# Minibinder variants against an HTH hxlR-type domain-containing protein

A lone glutamate stands out in the arginine-rich binding site of the target, an HTH hxlR-type domain-containing protein. The site runs from a helical surface across strands to a proline-rich loop, and the binder is a 94-residue, three-helix protein. All structures and binding changes here come from computational modelling, not measurement.

Target sequence: MADHGEAICRQVDDGMTRVFELFGKRWTGLIVATLMPGPVHFADLRRAIPGISERMLSDRLMELASTGLLIREVDAGPPLRVSYRLTEAGLALESALKELGRWAETYLADGGQCPDRFRK

Starting binder sequence: DVVDDTKEYIRLFEINLEMYRQAYREEKSPEKRRLLKQAIKITQRIIKHKKRLLEMYIADDGRYDAEIARLEKAVARLIDELDETVAKLKRASQ

Backbone model:
């Protein structure tokens, strides 16, 4: 028998696991952040995220839609255009993303942080 | 998935193409007719490229990656050009 039973059972809870299964994929967080101010057409969304391919962007948008975080809409014409907007569930992420942004600004940008700026 | 997404975009562009053709048939202003003709031509090119992209997305073969990237950039430029043409049409209609 374990004489102390002192092993600390470290386990990531289901909620955090689901968060990182979704946001651990490249581009997902940036797509959500780009949609926070309001609906965006696909072409504008692609331009806002340099380096993303149409295939990758389409795949990520479909996944986010399937989880209920955004909606794909067809804007009334003319011309008919596809746009994407966050649902209430997607918009609820705003405070969490803002806190991550503030954390990154504090700890990653200037004192040990400079994500894409010093890598240019 | 990107295959279904591309099929839907082709359908929407085909609807828009018919809309521009109908507007062109009805339009009397030389300036608006020129802009509608331009929109028709750009939309046709977008559909052609999207159909080729669809074939390559279905094949799901890494050997097409360079052509996919080239066509995706071409479509992006054509969409920008179409957006500008539509903006000119809207200004001419005021």

Each candidate mutates the best binder design so far and is compared with it.

## 1. Asn16→Phe

Asn16, in binder helix 1, lies against target Pro79 and Leu80 and hydrogen-bonds to the Leu80 backbone. Phenylalanine is expected to reduce affinity. The candidate cannot be placed reliably; the ring lacks a hydrogen-bonding group and may crowd the loop.

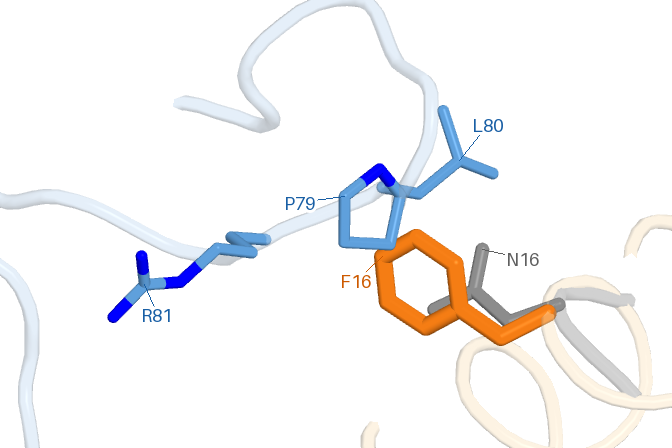
Asn16→Phe laid onto the earlier pose, with the old side chain gray, the new one orange and target Pro79, Leu80 and Arg81 blue. Here and below, any dashes link polar atoms that lie close in one sampled model; a bond that most other predictions lack is treated as absent in the text.

## 2. Lys90→Gln

Lys90, in binder helix 3, grazes target Pro78. With glutamine, predicted binding is essentially unchanged, and the starting design stays. Gln90 makes no lasting contact, suggesting a peripheral position.

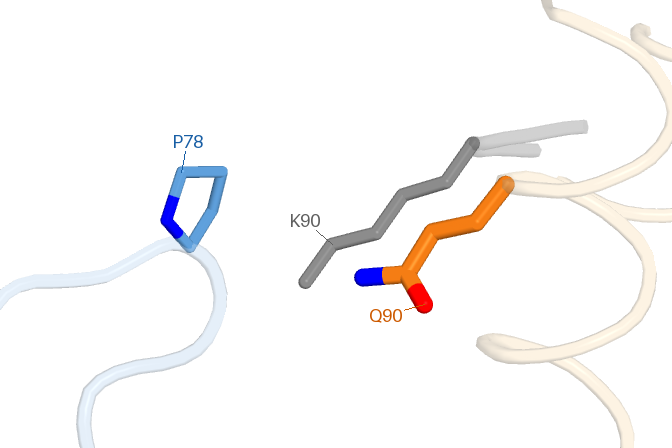
Lys90→Gln beside target Pro78.

## 3. Asp1→Gly

The binder's N-terminal Asp1 brushes target Ser58 and Met62. The glycine candidate scores above the start and becomes the best design so far.

Gly1 also skims target Asp59, so removing a negative charge may ease repulsion. Binder Val2 gains contact with target Glu54, and binder Tyr57 trades packing against target Arg55 for hydrogen bonds to Glu54 and Arg55. Binder Asp5 and Tyr9 lose their respective links to target Arg72 and Tyr84.

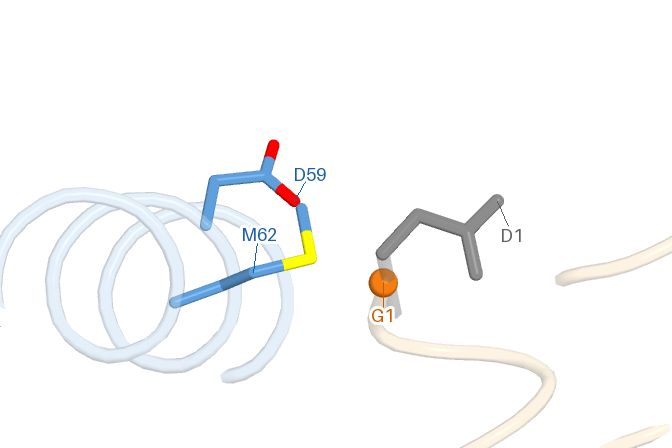
Asp1→Gly with target Asp59 and Met62.

## 4. Val2→Gly and Ile79→Ser

Binder Val2, in helix 1, rests on target Glu54 and Arg55, while Ile79, in helix 3, grazes target Ala43. Predicted affinity falls, and neither mutation is kept.

The Gly2 backbone hydrogen-bonds to target Asp59, Ser79 just reaches target Arg46, and binder Tyr57 loses both hydrogen bonds. Lost nonpolar surface at either position could be responsible.

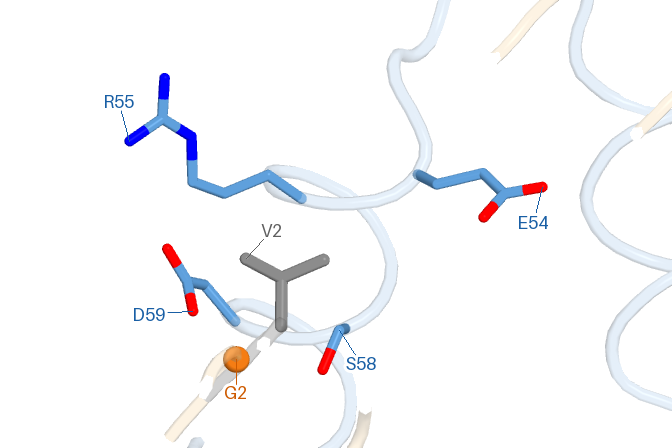
Val2→Gly among target Glu54, Arg55, Ser58 and Asp59.

## 5. Tyr20→His

Tyr20, in binder helix 1, makes marginal contact with target Pro79. Histidine scores about level and is not adopted. It has no steady partner, so the original contact probably contributes little.

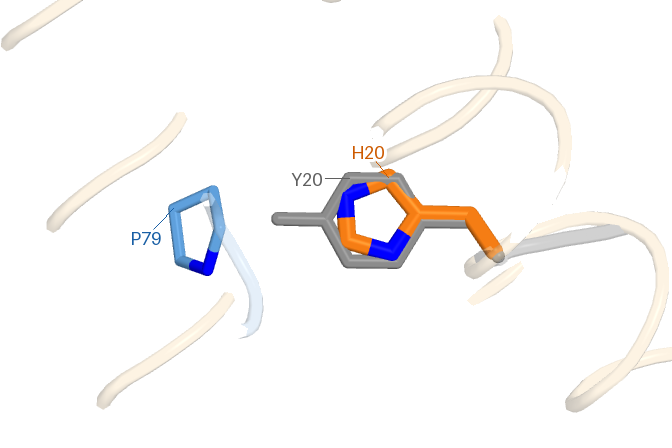
Tyr20→His near target Pro79.

## 6. Asn16→Ser and Ala69→Arg

Binder Asn16 meets the target loop at Pro79 and Leu80, whereas Ala69, in helix 3, has no stable contact. This pair is predicted to bind more tightly and is carried forward.

Ser16 keeps the Pro79 contact and the hydrogen bond to the Leu80 backbone, while Arg69 approaches the like-charged target Arg46. Binder Tyr9 regains its bond to target Tyr84, and binder Val86 leaves target Pro79. Serine may fit the loop more easily, but its effect is not isolated.

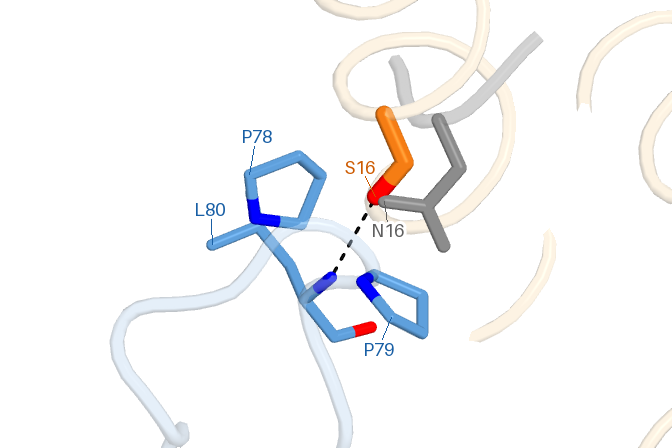
Asn16→Ser against target Pro78, Pro79 and Leu80.

## 7. Glu8→Ile and Ile79→Tyr

Glu8, in binder helix 1, lightly touches target Arg72 and Val74, and binder Ile79 now sits against target Ala43. Predicted affinity holds steady, and the pair is set aside.

Ile8 grazes Arg72, Tyr79 stays on Ala43, and binder Asp5 recovers its salt bridge with Arg72. Neither new side chain appears to add packing.

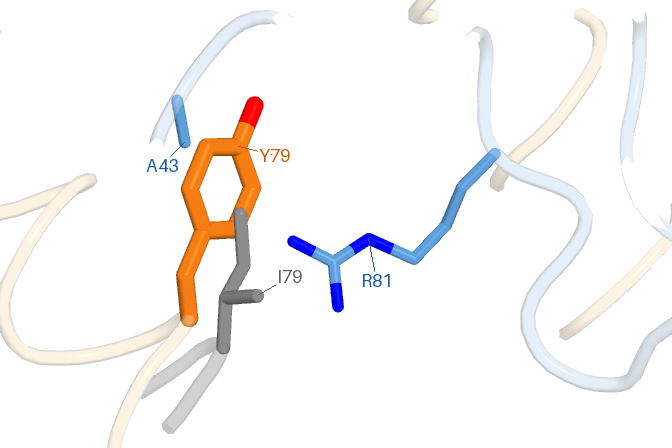
Ile79→Tyr with target Ala43 and Arg81.

## 8. Glu8→Trp and Glu72→Phe

Binder Glu8 skims the target strands. Glu72, in helix 3, forms a salt bridge with target Arg46 but also lies against the like-charged target Glu54. The candidate scores on a par with the best design so far and is not retained.

Trp8 covers target Arg72, Val74 and Val82, and Phe72 contacts target Phe42, Ala43, Arg46 and Glu54. The binder's N-terminal end also gains polar contacts. These gains may be offset by the salt bridges lost from binder Glu72, Lys50 and Asp80.

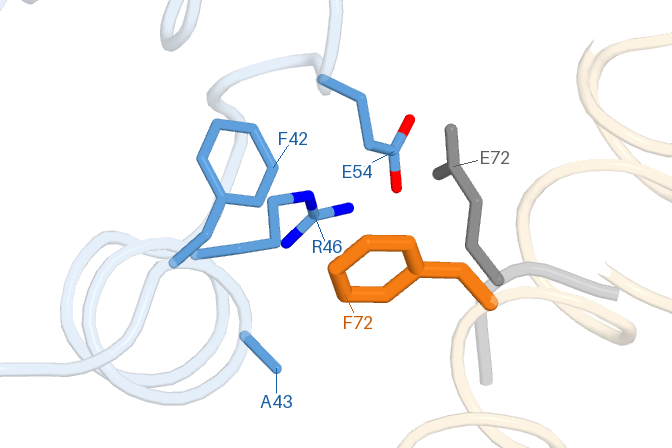
Glu72→Phe among target Phe42, Ala43, Arg46 and Glu54.

## 9. Lys73→Asn and Ala76→Leu

In binder helix 3, Lys73 has no steady partner and Ala76 just reaches target Arg47. Together the mutations are expected to enhance affinity, and both are kept.

Asn73 hydrogen-bonds to target Arg46. Leu76 nestles against target Ala43, Arg46 and Arg47, with a backbone hydrogen bond to Arg47, although binder Tyr9 loses its bond to target Tyr84. Fuller packing and less positive charge beside the arginines could both help.

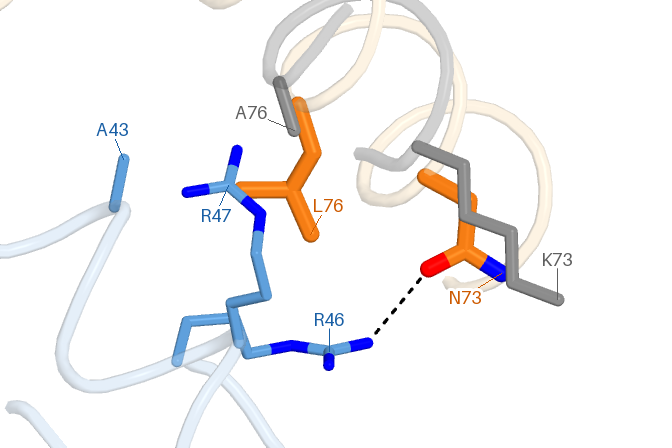
Ala76→Leu and Lys73→Asn with target Ala43, Arg46 and Arg47.

## 10. Asn73→Trp

Tryptophan replaces the binder asparagine that hydrogen-bonds to target Arg46. Predicted binding is about the same, so Asn73 stays. Trp73 only brushes Arg46, which suggests the hydrogen bond is dispensable.

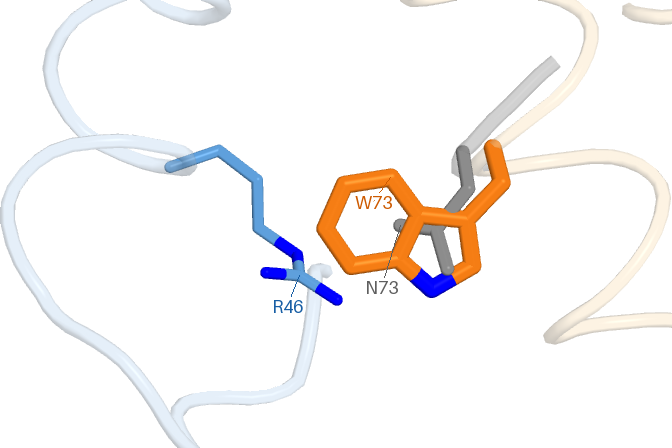
Asn73→Trp beside target Arg46.

## 11. Tyr9→His

Tyr9, in binder helix 1, lies against target Phe42 and Val82. Predicted affinity rises with histidine, which is carried forward.

His9 retains only the Phe42 contact, and binder Met19 takes over from Ile15 against target Leu80. The smaller ring may let the helix settle differently, but the contacts offer no clear explanation.

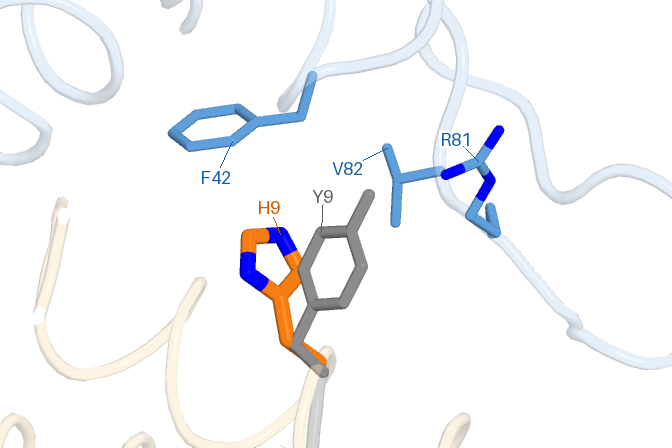
Tyr9→His with target Phe42, Arg81 and Val82.

## 12. Met56→Leu and Asp61→Ser

Neither Met56, in binder helix 2, nor Asp61, in the following loop, steadily contacts the target. Predicted binding is effectively unchanged, and the mutations are dropped. Both replacements also stay clear of the target, which probably explains the result.

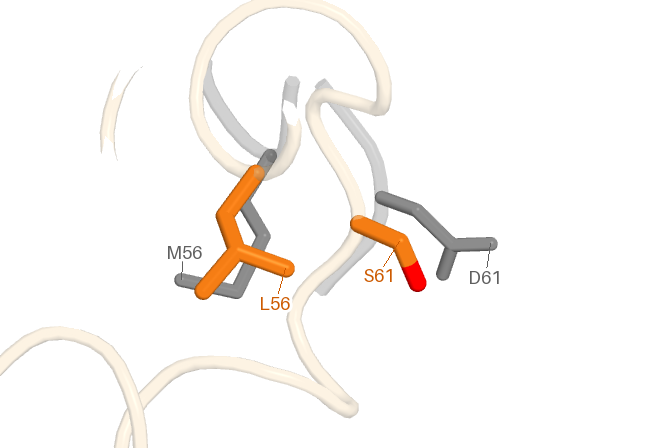
Met56→Leu and Asp61→Ser on the binder.

## 13. Lys50→Ile

Lys50, in binder helix 2, forms a salt bridge with target Glu54. The isoleucine candidate scores far below the best design so far.

Ile50 finds no stable partner and the binder shifts, separating its Val2 from target Glu54 and its Met19 from target Leu80. The charge pair seems to help position the whole binder.

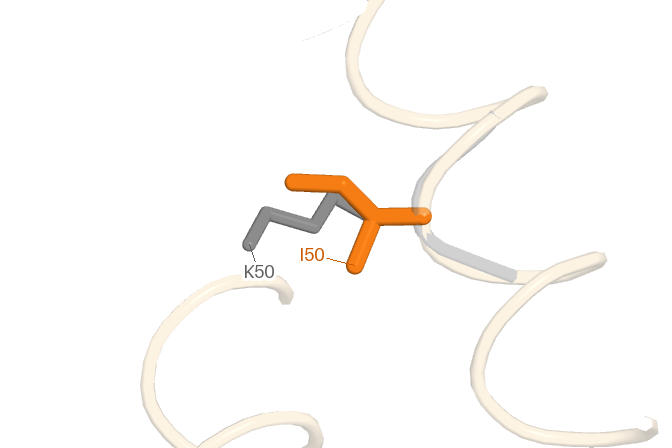
Lys50→Ile, with the old binder laid onto the new pose.

## 14. Gly1→Ser and Ser16→Phe

Binder Gly1 grazes target Ser58, Asp59 and Met62, while Ser16 contacts target Pro79 and hydrogen-bonds to the Leu80 backbone. Predicted affinity falls sharply, and the pair is discarded.

No reliable binding arrangement emerges. Phe16 alone also gives none in candidate 1, making it the likelier cause, though Ser1 may contribute.

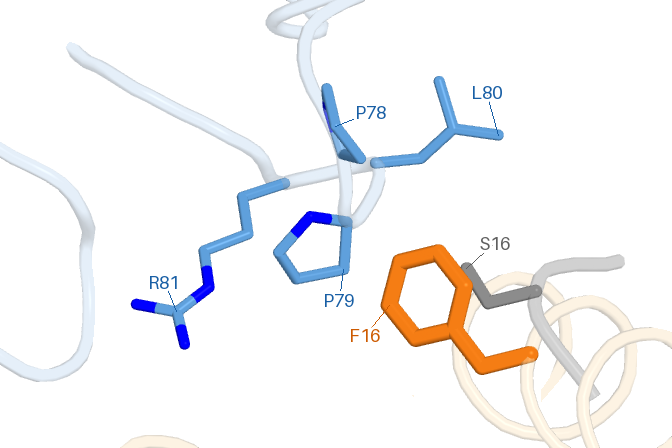
Ser16→Phe with target Pro78, Pro79, Leu80 and Arg81.

## 15. Asp5→Met and Lys50→Tyr

Asp5, in binder helix 1, hydrogen-bonds to target Ser58, and Lys50 pairs with target Glu54. This candidate is predicted to bind more weakly and is not kept.

Met5 lies against target Phe42 and Ser58, while Tyr50 scarcely reaches Glu54. Losing the salt bridge is a plausible cause, given candidate 13, but the lost hydrogen bond may matter too.

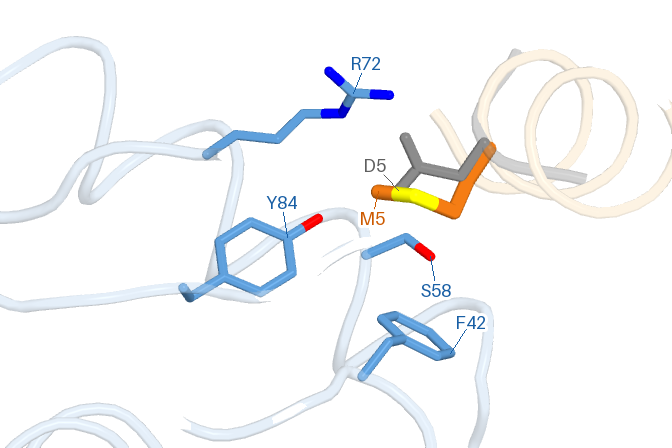
Asp5→Met among target Phe42, Ser58, Arg72 and Tyr84.

## 16. Met19→Gln

Met19, in binder helix 1, rests on target Pro78 and Leu80. Glutamine leaves predicted affinity about level, so methionine remains.

Gln19 only skims Leu80, and binder Tyr20 loses contact with Pro78. Binder Phe13 and Ile15 now meet target Pro79 and Leu80, respectively, perhaps compensating.

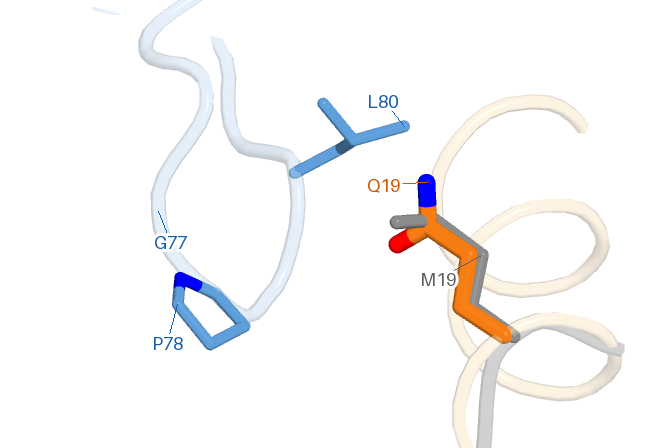
Met19→Gln near target Gly77, Pro78 and Leu80.

## 17. Lys50→Asn and Leu76→Tyr

Binder Lys50 bridges to target Glu54, and Leu76 contacts target Ala43 and Arg46, with a backbone hydrogen bond to Arg47. Predicted binding is reduced, and neither mutation is adopted.

Asn50 has no steady contact, and binder Asn73 loses its bond to Arg46. Tyr76 lies across Ala43, Arg46 and Arg47 and hydrogen-bonds to Glu54. That bond may be a poor substitute for the salt bridge, although the two mutations cannot be separated.

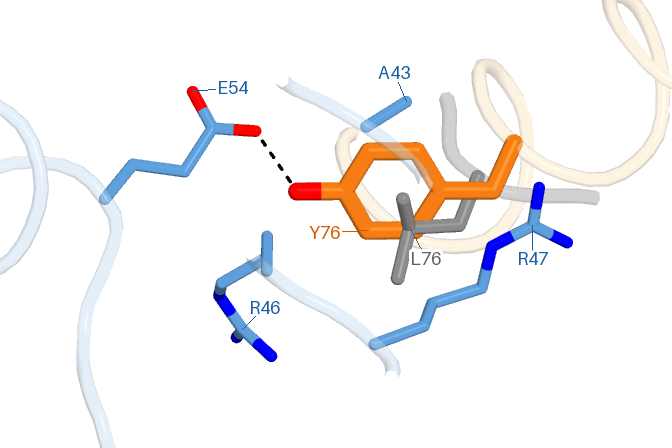
Leu76→Tyr with target Ala43, Arg46, Arg47 and Glu54.

## The best design and what the target favors

Candidate 11 ranks highest and is predicted to bind far more tightly than the start, with a confidently modelled interface. It carries Asp1→Gly, Tyr9→His, Asn16→Ser, Ala69→Arg, Lys73→Asn and Ala76→Leu.

Final binder sequence: GVVDDTKEHIRLFEISLEMYRQAYREEKSPEKRRLLKQAIKITQRIIKHKKRLLEMYIADDGRYDAEIRRLENAVLRLIDELDETVAKLKRASQ

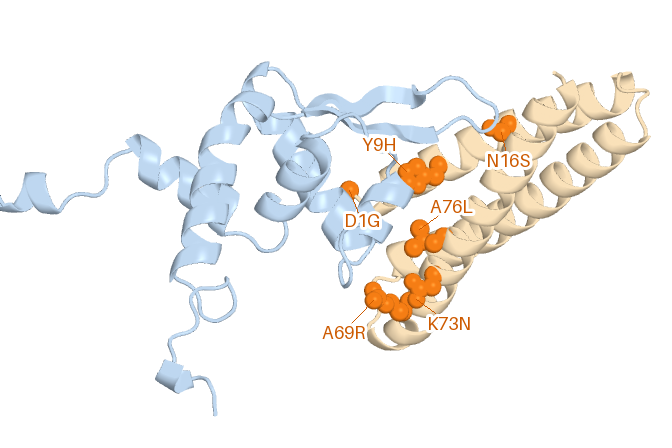
The final complex, with the target pale blue, the binder pale orange and side chains that differ from the start as orange spheres.

The predictions favor a positive side chain at binder position 50, opposite target Glu54; every candidate replacing this lysine scores lower. Acidic binder residues complement the arginines: Asp60, Glu72, Asp80 and Asp83 pair with target Arg55, Arg46, Arg47 and Arg81, respectively. Nonpolar binder Leu76 and Ile79 cover target Ala43, although the gain with Leu76 is seen only alongside Asn73.

At the target's proline-rich loop, the predictions favor a small polar residue at binder position 16 that hydrogen-bonds to the Leu80 backbone, flanked by the binder's nonpolar Leu12 and Met19. They also prefer histidine to tyrosine at binder position 9, against target Phe42, and glycine to aspartate at position 1. They disfavor a bulky ring at 16, an uncharged residue at 50 and trimming positions 2 and 79 together, and they show no benefit from aromatic packing that comes at the expense of salt bridges.